Side-chain substitutions in a minibinder against a molybdopterin synthase sulfur carrier subunit

A loop phenylalanine, met by two helices of the binder, is the most distinctive residue of this site on the bacterial molybdopterin synthase sulfur carrier subunit. All structures and binding effects described here are computed, and experiments would be needed to confirm them.

Target sequence: MKIELLLFASMKEKIGKSKIEIEANEPCTVQGLLDVLFLQYPAISPFAKSILVSVNQEFADRNEIIHARDEVAIFPPVSGG

Starting binder (91 residues): SVEDLEEMLRYLLKVGARDYKKLEKEMKKHGASEEDLRIVANFLAAREQAEELLAAGPEGEEGEEMLEEVIHDFRKETLKPFNEVKALRAQ

The predicted pose of the binder on its target:
């Protein structure tokens, strides 16, 4: 299953793209998706506990199942000044 | 960049609006506690600050700093409705 991820801010900067595809096994949880992402892009692993994920423009728990047509977005932490 | 941060904030505003609507539905079903009302007030204040900043058209390094601060605060306040909906449904 291929999942398209929307990337913002420091994620977009570190990966160099606003969208990427992640190949994942079915069924794929949010946490499972993040685990694959961190293996492919180790530089973002320090964000692992701070990343928030939305599925179809609603926040999602790490145990939520992702489907191939879902809109998935990943939100890194930002400096608060 | 300013554009990247604005893009993120606009998307977060959409996500927050959907989760906030869910909290409103749960409060109508179950009644609103004092904590629920505080969550609502804080979320609405954070949303207003975010919308005002976007409308102002922030630019440059100062614009980036303002956006980062507003995004940091809004992330916190937009998660509270989501978490409260989960808590209410688990009861």
């Amino acid at each position: 299953m291929k999942i398209e991820l929307l990337l913002f801010a420091s994620m977009k900067e570190k990966i160099g793209k606003s969208k990427i595809e992640i190949e994942a096994n079915e069924p794929c949880t949010v946490q499972g998706l993040l685990d694959v992402l961190f293996l492919q892009y180790p530089a973002i692993s320090p964000f692992a506990k701070s990343i928030l994920v939305s599925v179809n423009q609603e926040f999602a728990d790490r145990n939520e199942i992702i489907h191939a047509r879902d809109e998935v977005a990943i939100f890194p932490p930002v400096s608060g000044g | 960049s300013v554009e990247d941060l604005e893009e993120m904030l606009r998307y977060l505003l959409k996500v927050g609006a959907r989760d906030y609507k869910k909290l409103e539905k749960e409060m109508k079903k179950h009644g609103a506690s004092e904590e629920d009302l505080r969550i609502v007030a804080n979320f609405l204040a954070a949303r207003e600050q975010a919308e005002e900043l976007l409308a102002a058209g922030p630019e440059g390094e100062e614009g980036e700093e303002m956006l980062e601060e507003v995004i940091h605060d809004f992330r916190k306040e937009t998660l509270k409705p989501f978490n409260e909906v989960k808590a209410l449904r688990a009861q």

Binder helices 1 and 3 flank that residue, target Phe59, and extend toward the target's C-terminal tail. Substitutions always refer to the binder. Each variant is made from and compared with the running best, initially the starting design.

The variant p.Arg18Thr/p.Leu79Trp/p.Phe82Glu gives a large predicted loss. It has no reliable modelled placement, so only the former contacts can be read. Arg18 in helix 1 hydrogen-bonds to the backbone of target Asn56, while Leu79 and Phe82 in helix 3 both rest on target Phe59. A shortened side chain, added bulk or a charge beside that ring could each be responsible.

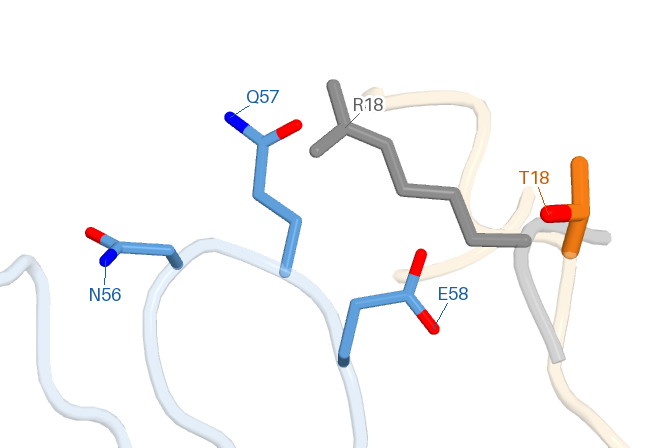
The p.Arg18Thr site with target Asn56, Gln57 and Glu58; in close-ups the old side chain is gray, the new one orange and target residues blue. Each close-up shows one of several predicted models, with close polar atoms joined by dashes; the text counts only contacts that most of the models share.

With p.Tyr11Gln/p.Val15Ala/p.Arg18Phe, all in helix 1, predicted binding is far weaker, and the complex cannot be modelled with confidence. The original Tyr11 lies against target Leu6, Phe8, Ala73 and Phe75 and hydrogen-bonds to Glu71, while binder Val15 covers target Ser54 and Gln57 through Phe59. Shrinking both plausibly strips away nonpolar packing, although the change at position 18 may also contribute.

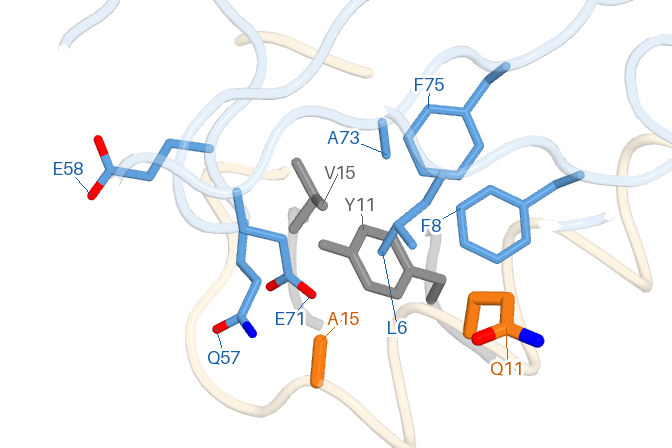
Substitutions p.Tyr11Gln/p.Val15Ala with target Leu6, Phe8, Gln57, Glu58, Glu71, Ala73 and Phe75.

Predicted affinity decreases with p.Phe82Leu. Phenylalanine here touches target Phe59 and Ala60, whereas leucine makes no persistent contact, and a new contact between binder Asn83 and target Phe59 does not compensate. A flat ring seems to fit this spot better than a branched aliphatic group.

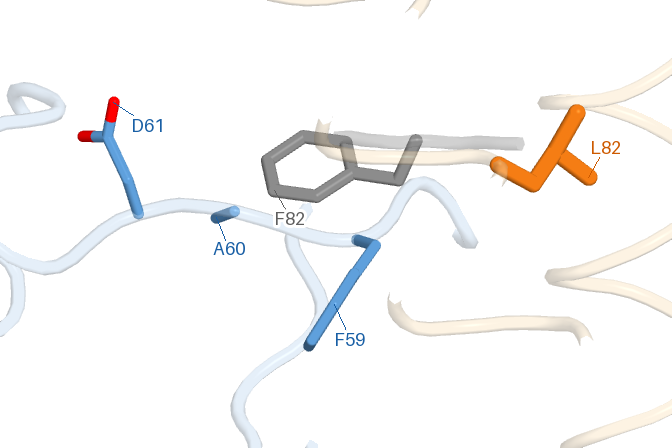
The p.Phe82Leu site with target Phe59, Ala60 and Asp61.

The substitution p.Arg89Ala leaves predicted binding essentially unchanged and is not retained. Neither side chain at this helix 3 position engages the target consistently.

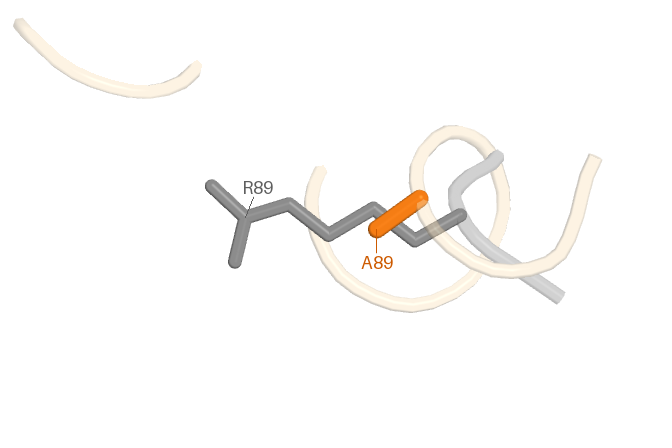
The p.Arg89Ala site, with no target residue near enough to be drawn.

For p.Lys22Ile/p.Arg75Lys/p.Thr78Gln, predicted affinity is about the same, and the starting design stands. Position 22 in helix 1 gives up its salt bridge to target Glu58. In helix 3, Lys75 keeps arginine's contact with target Leu52 and its hydrogen bond to the Pro76 backbone, but not the bond to Ser50. Gln78 touches target Phe59 as threonine does, while binder Leu12 loses that contact. The lost interactions appear dispensable, unless opposing effects cancel.

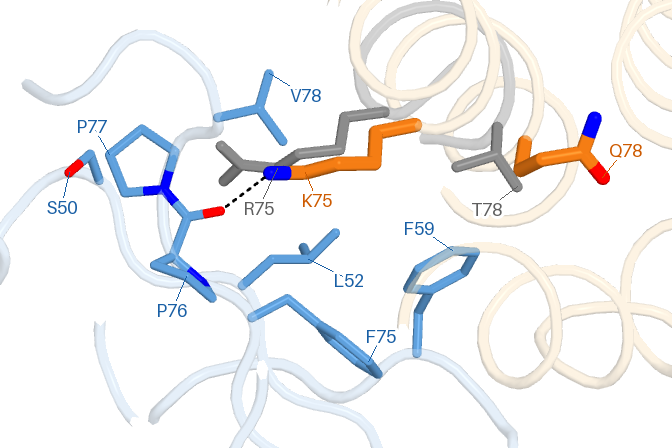
Substitutions p.Arg75Lys/p.Thr78Gln with target Ser50, Leu52, Phe59 and Phe75 through Val78.

A large predicted loss follows p.Lys22Gln/p.Ile71Gln, for which no trustworthy binding arrangement emerges. In the running best, Lys22 pairs with target Glu58, and Ile71 in helix 3 rests on target Val78. Because the preceding variant tolerates losing that salt bridge, a polar group replacing the nonpolar Ile71 is the likelier cause, though it is not tested alone.

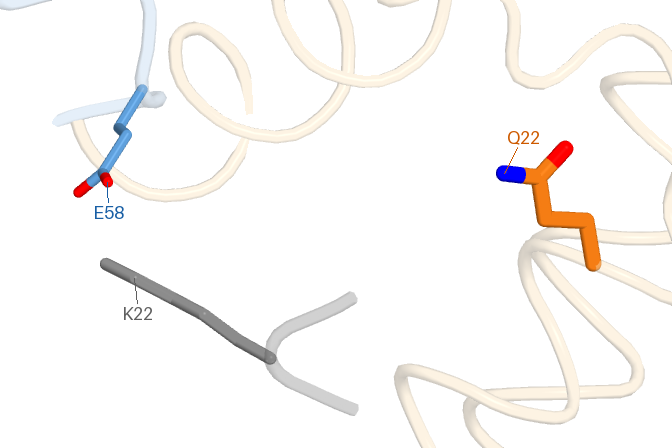
The p.Lys22Gln site with target Glu58, the variant laid onto the earlier design's pose.

The combination p.Glu7Asp/p.Asp19Glu/p.Phe82His yields a predicted gain and becomes the running best. In helix 1, Asp7 still touches target Phe8 but loses the salt bridge to Lys12, and Glu19 preserves the hydrogen bond to the target Phe59 backbone. His82 keeps a ring against Phe59 but no longer touches Ala60. Binder Lys14 also reaches target Gln57, while binder Val15 leaves target Ser54. These contacts do not clearly explain the gain, and no one substitution can be credited.

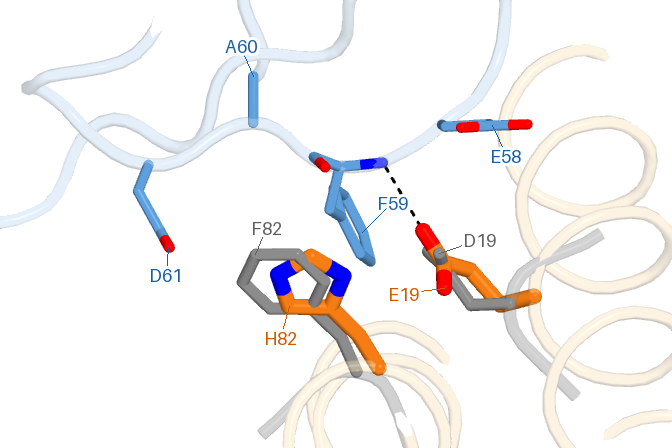
Substitutions p.Phe82His/p.Asp19Glu with target Glu58, Phe59, Ala60 and Asp61.

Predicted binding hardly moves with p.Glu69Leu, which is set aside. Glu69 in helix 3 only grazes target Gly80, and leucine finds no lasting partner, so little is exchanged.

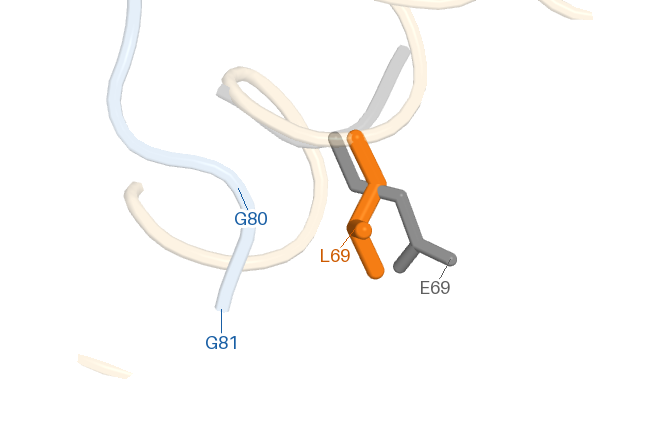
The p.Glu69Leu site with target Gly80 and Gly81.

Predicted affinity decreases sharply with p.Asp7Thr/p.Arg18Phe/p.Glu68Val. Thr7 stays on target Phe8, but Phe18 abandons Gln57 and Glu58, with which arginine forms a salt bridge in the running best. Val68 in helix 3 keeps its contact with target Val78 but cannot hydrogen-bond to Ser79 as glutamate does. Binder Glu19 also loses its backbone bond and sits near the like-charged target Glu58. Despite some new contacts nearby, the polar network along this loop seems disrupted.

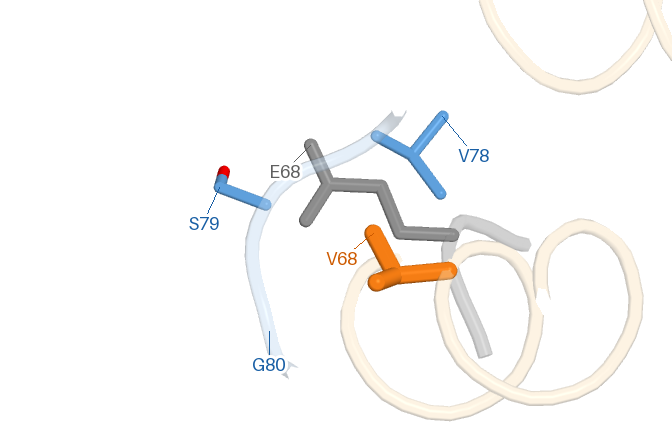
The p.Glu68Val site with target Val78, Ser79 and Gly80.

The substitution p.Lys86Asn has no appreciable predicted effect and is not kept. Near the end of helix 3, a salt bridge to target Asp61 becomes a hydrogen bond, suggesting that a neutral donor serves about as well as a charge.

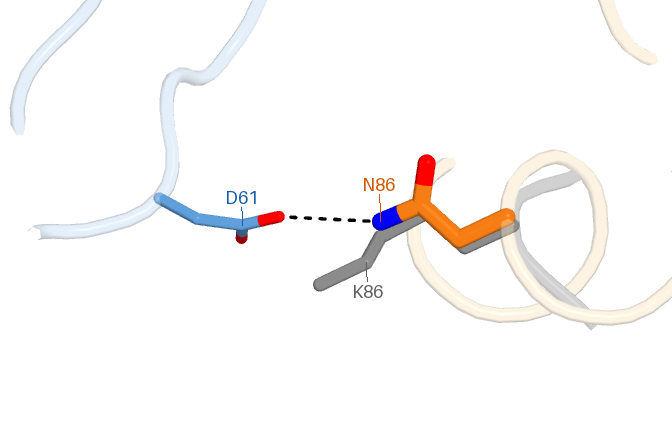
The p.Lys86Asn site with target Asp61.

With p.Arg75Met, predicted binding is stronger, and the substitution is carried forward. Arginine hydrogen-bonds to the backbones of target Ser50 and Pro76 and lies against Leu52; methionine keeps only the Leu52 contact. An uncharged, flexible side chain probably suits this nonpolar surface because it avoids the cost of drawing a charge out of water. That fits the lack of a predicted gain in the earlier variant with lysine here.

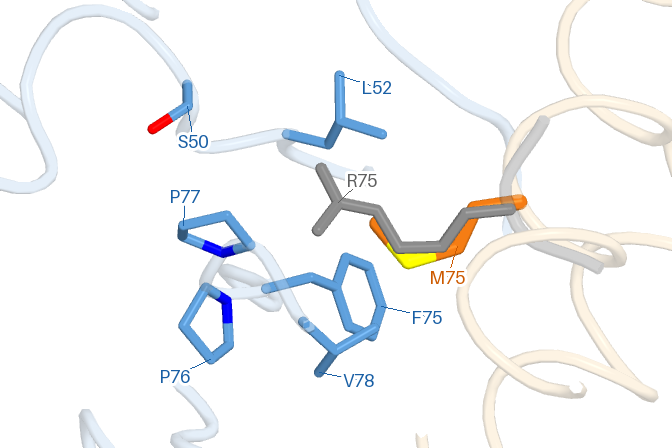
The p.Arg75Met site with target Ser50, Leu52 and Phe75 through Val78.

The variant p.Leu5Ser/p.Arg18Gln/p.Glu68Ile brings a predicted loss. Position 5 in helix 1 gives up a marginal contact with target Ala9. Gln18 retains target Gln57 but loses Glu58 and the salt bridge, and Ile68 holds neither Val78 nor Ser79. Target Val78 shifts from binder Met8 and Ile71 to His72 and Met75. Either the missing charge pair or the rearranged tail could account for the result.

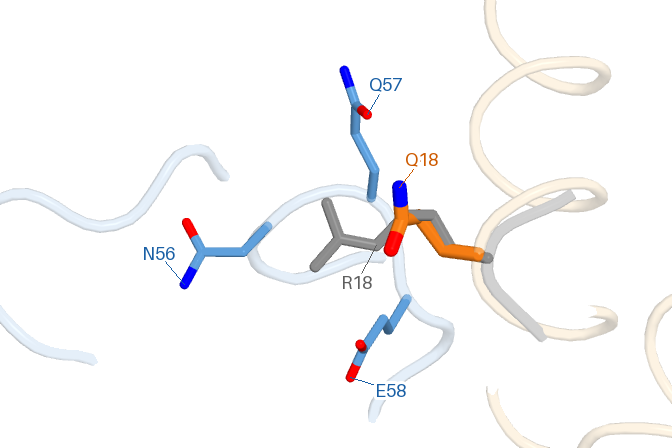
The p.Arg18Gln site with target Asn56, Gln57 and Glu58.

Predicted binding is weaker for p.Lys22Tyr/p.Lys86Tyr. Tyr22 still touches target Glu58, as binder Glu19 now does, and Tyr86 only brushes target Asp61, so both salt bridges are gone. Each lysine has been replaced before without a predicted penalty, so the difficulty may be losing both together or fitting bulky rings beside these acids.

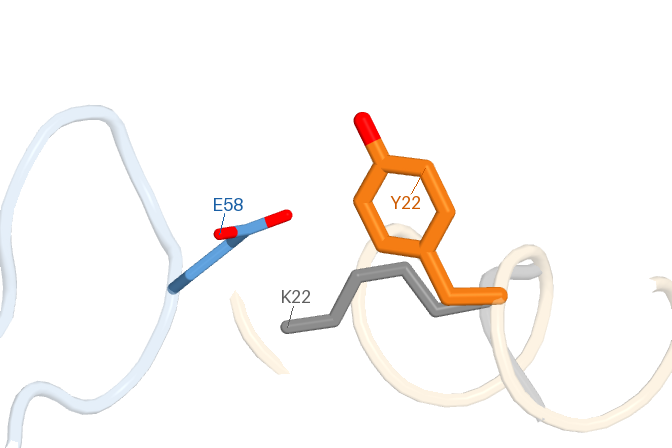
The p.Lys22Tyr site with target Glu58.

For p.Glu19Asn/p.Glu69Asp, predicted affinity decreases greatly. Asn19 makes only glancing contact with target Glu58 and Phe59, losing the backbone hydrogen bond, while Asp69 gains one to the backbone of target Gly81. Since position 69 tolerates leucine, suspicion falls on position 19. Aspartate there makes the bond, so the missing carboxylate may matter more than length.

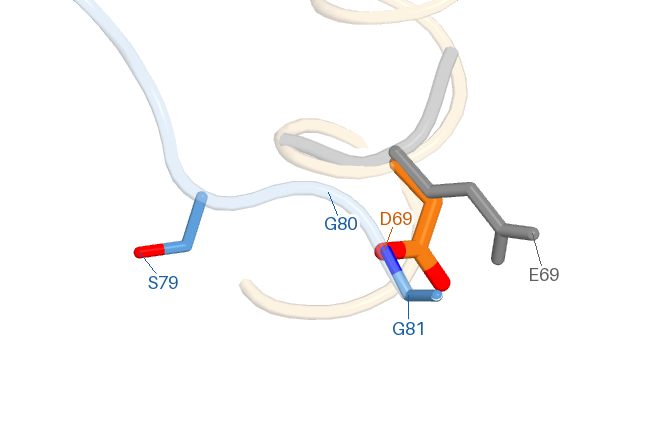
The p.Glu69Asp site with target Ser79, Gly80 and Gly81.

The helix 1 variant p.Leu5Trp/p.Tyr11Thr/p.Lys22His shows a large predicted loss. Trp5 reaches target Ala9 and Val78, binder Met8 loses that valine, and His22 hydrogen-bonds to target Glu58 in place of the salt bridge. Thr11 keeps target Phe8 and Phe75 but not Leu6, Ala73 or the bond to Glu71. The reduced coverage at position 11 is the most plausible cause, consistent with the earlier variant carrying glutamine there.

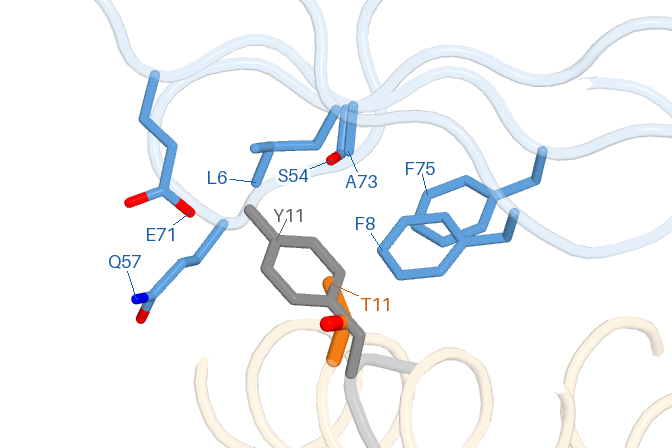
The p.Tyr11Thr site with target Leu6, Phe8, Ser54, Gln57, Glu71, Ala73 and Phe75.

Predicted affinity increases with p.Glu3Pro/p.Thr78Ala, and both are retained. Position 3, at the start of helix 1, has no sustained target contact before or after, and Ala78 touches target Phe59 as threonine does. Binder Val15 regains target Ser54, and binder Glu19 now lies against Phe59. Proline may steady the first helical turn, or the helix-favoring alanine may allow a closer fit, but their effects cannot be separated.

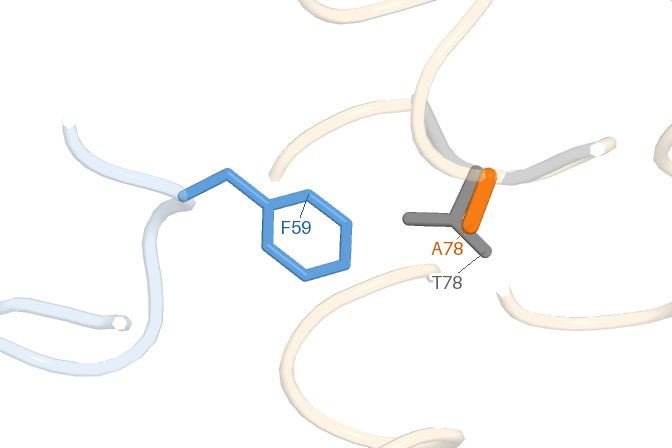
The p.Thr78Ala site with target Phe59.

This is the best design overall, carrying p.Glu3Pro/p.Glu7Asp/p.Asp19Glu/p.Arg75Met/p.Thr78Ala/p.Phe82His. Its predicted binding is far stronger than that of the starting design, and its interface is modelled with confidence.

Final sequence: SVPDLEDMLRYLLKVGAREYKKLEKEMKKHGASEEDLRIVANFLAAREQAEELLAAGPEGEEGEEMLEEVIHDFMKEALKPHNEVKALRAQ

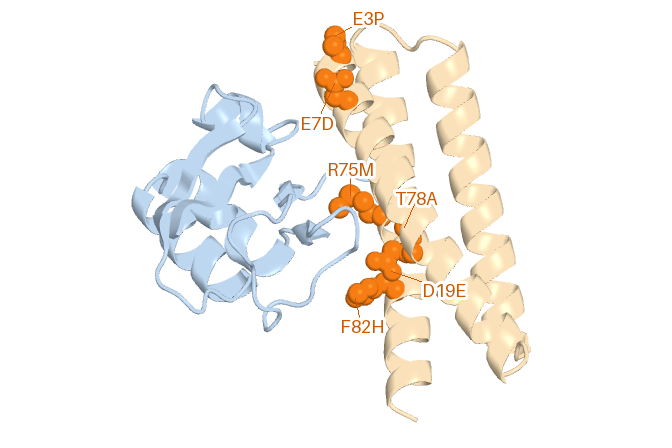
The whole final complex, with the target pale blue, the binder pale orange and side chains that differ from the start as orange spheres.

Taken together, the predictions favor nonpolar packing edged by polar contacts. On helix 1, they favor a large aromatic residue, Tyr11, over target Leu6, Phe8, Ala73 and Phe75, its hydroxyl reaching Glu71, with nonpolar Met8, Leu12 and Val15 alongside. An acid at binder position 19 suits the target Phe59 backbone, and binder Arg18 suits target Gln57 and Glu58. On helix 3, they favor Ile71 and Glu68 by target Val78, an uncharged Met75 on target Leu52, and Leu79 with a ring at position 82 against target Phe59, where alanine suffices at position 78. Binder position 86 needs no more than a hydrogen-bond donor for target Asp61.

The predictions disfavor leucine at position 82, shrinking Tyr11, replacing Arg18, neutralizing position 19, making position 71 polar, and placing tyrosine at both 22 and 86. Only the first of these is isolated by a single substitution, so the others remain inferences from combined changes.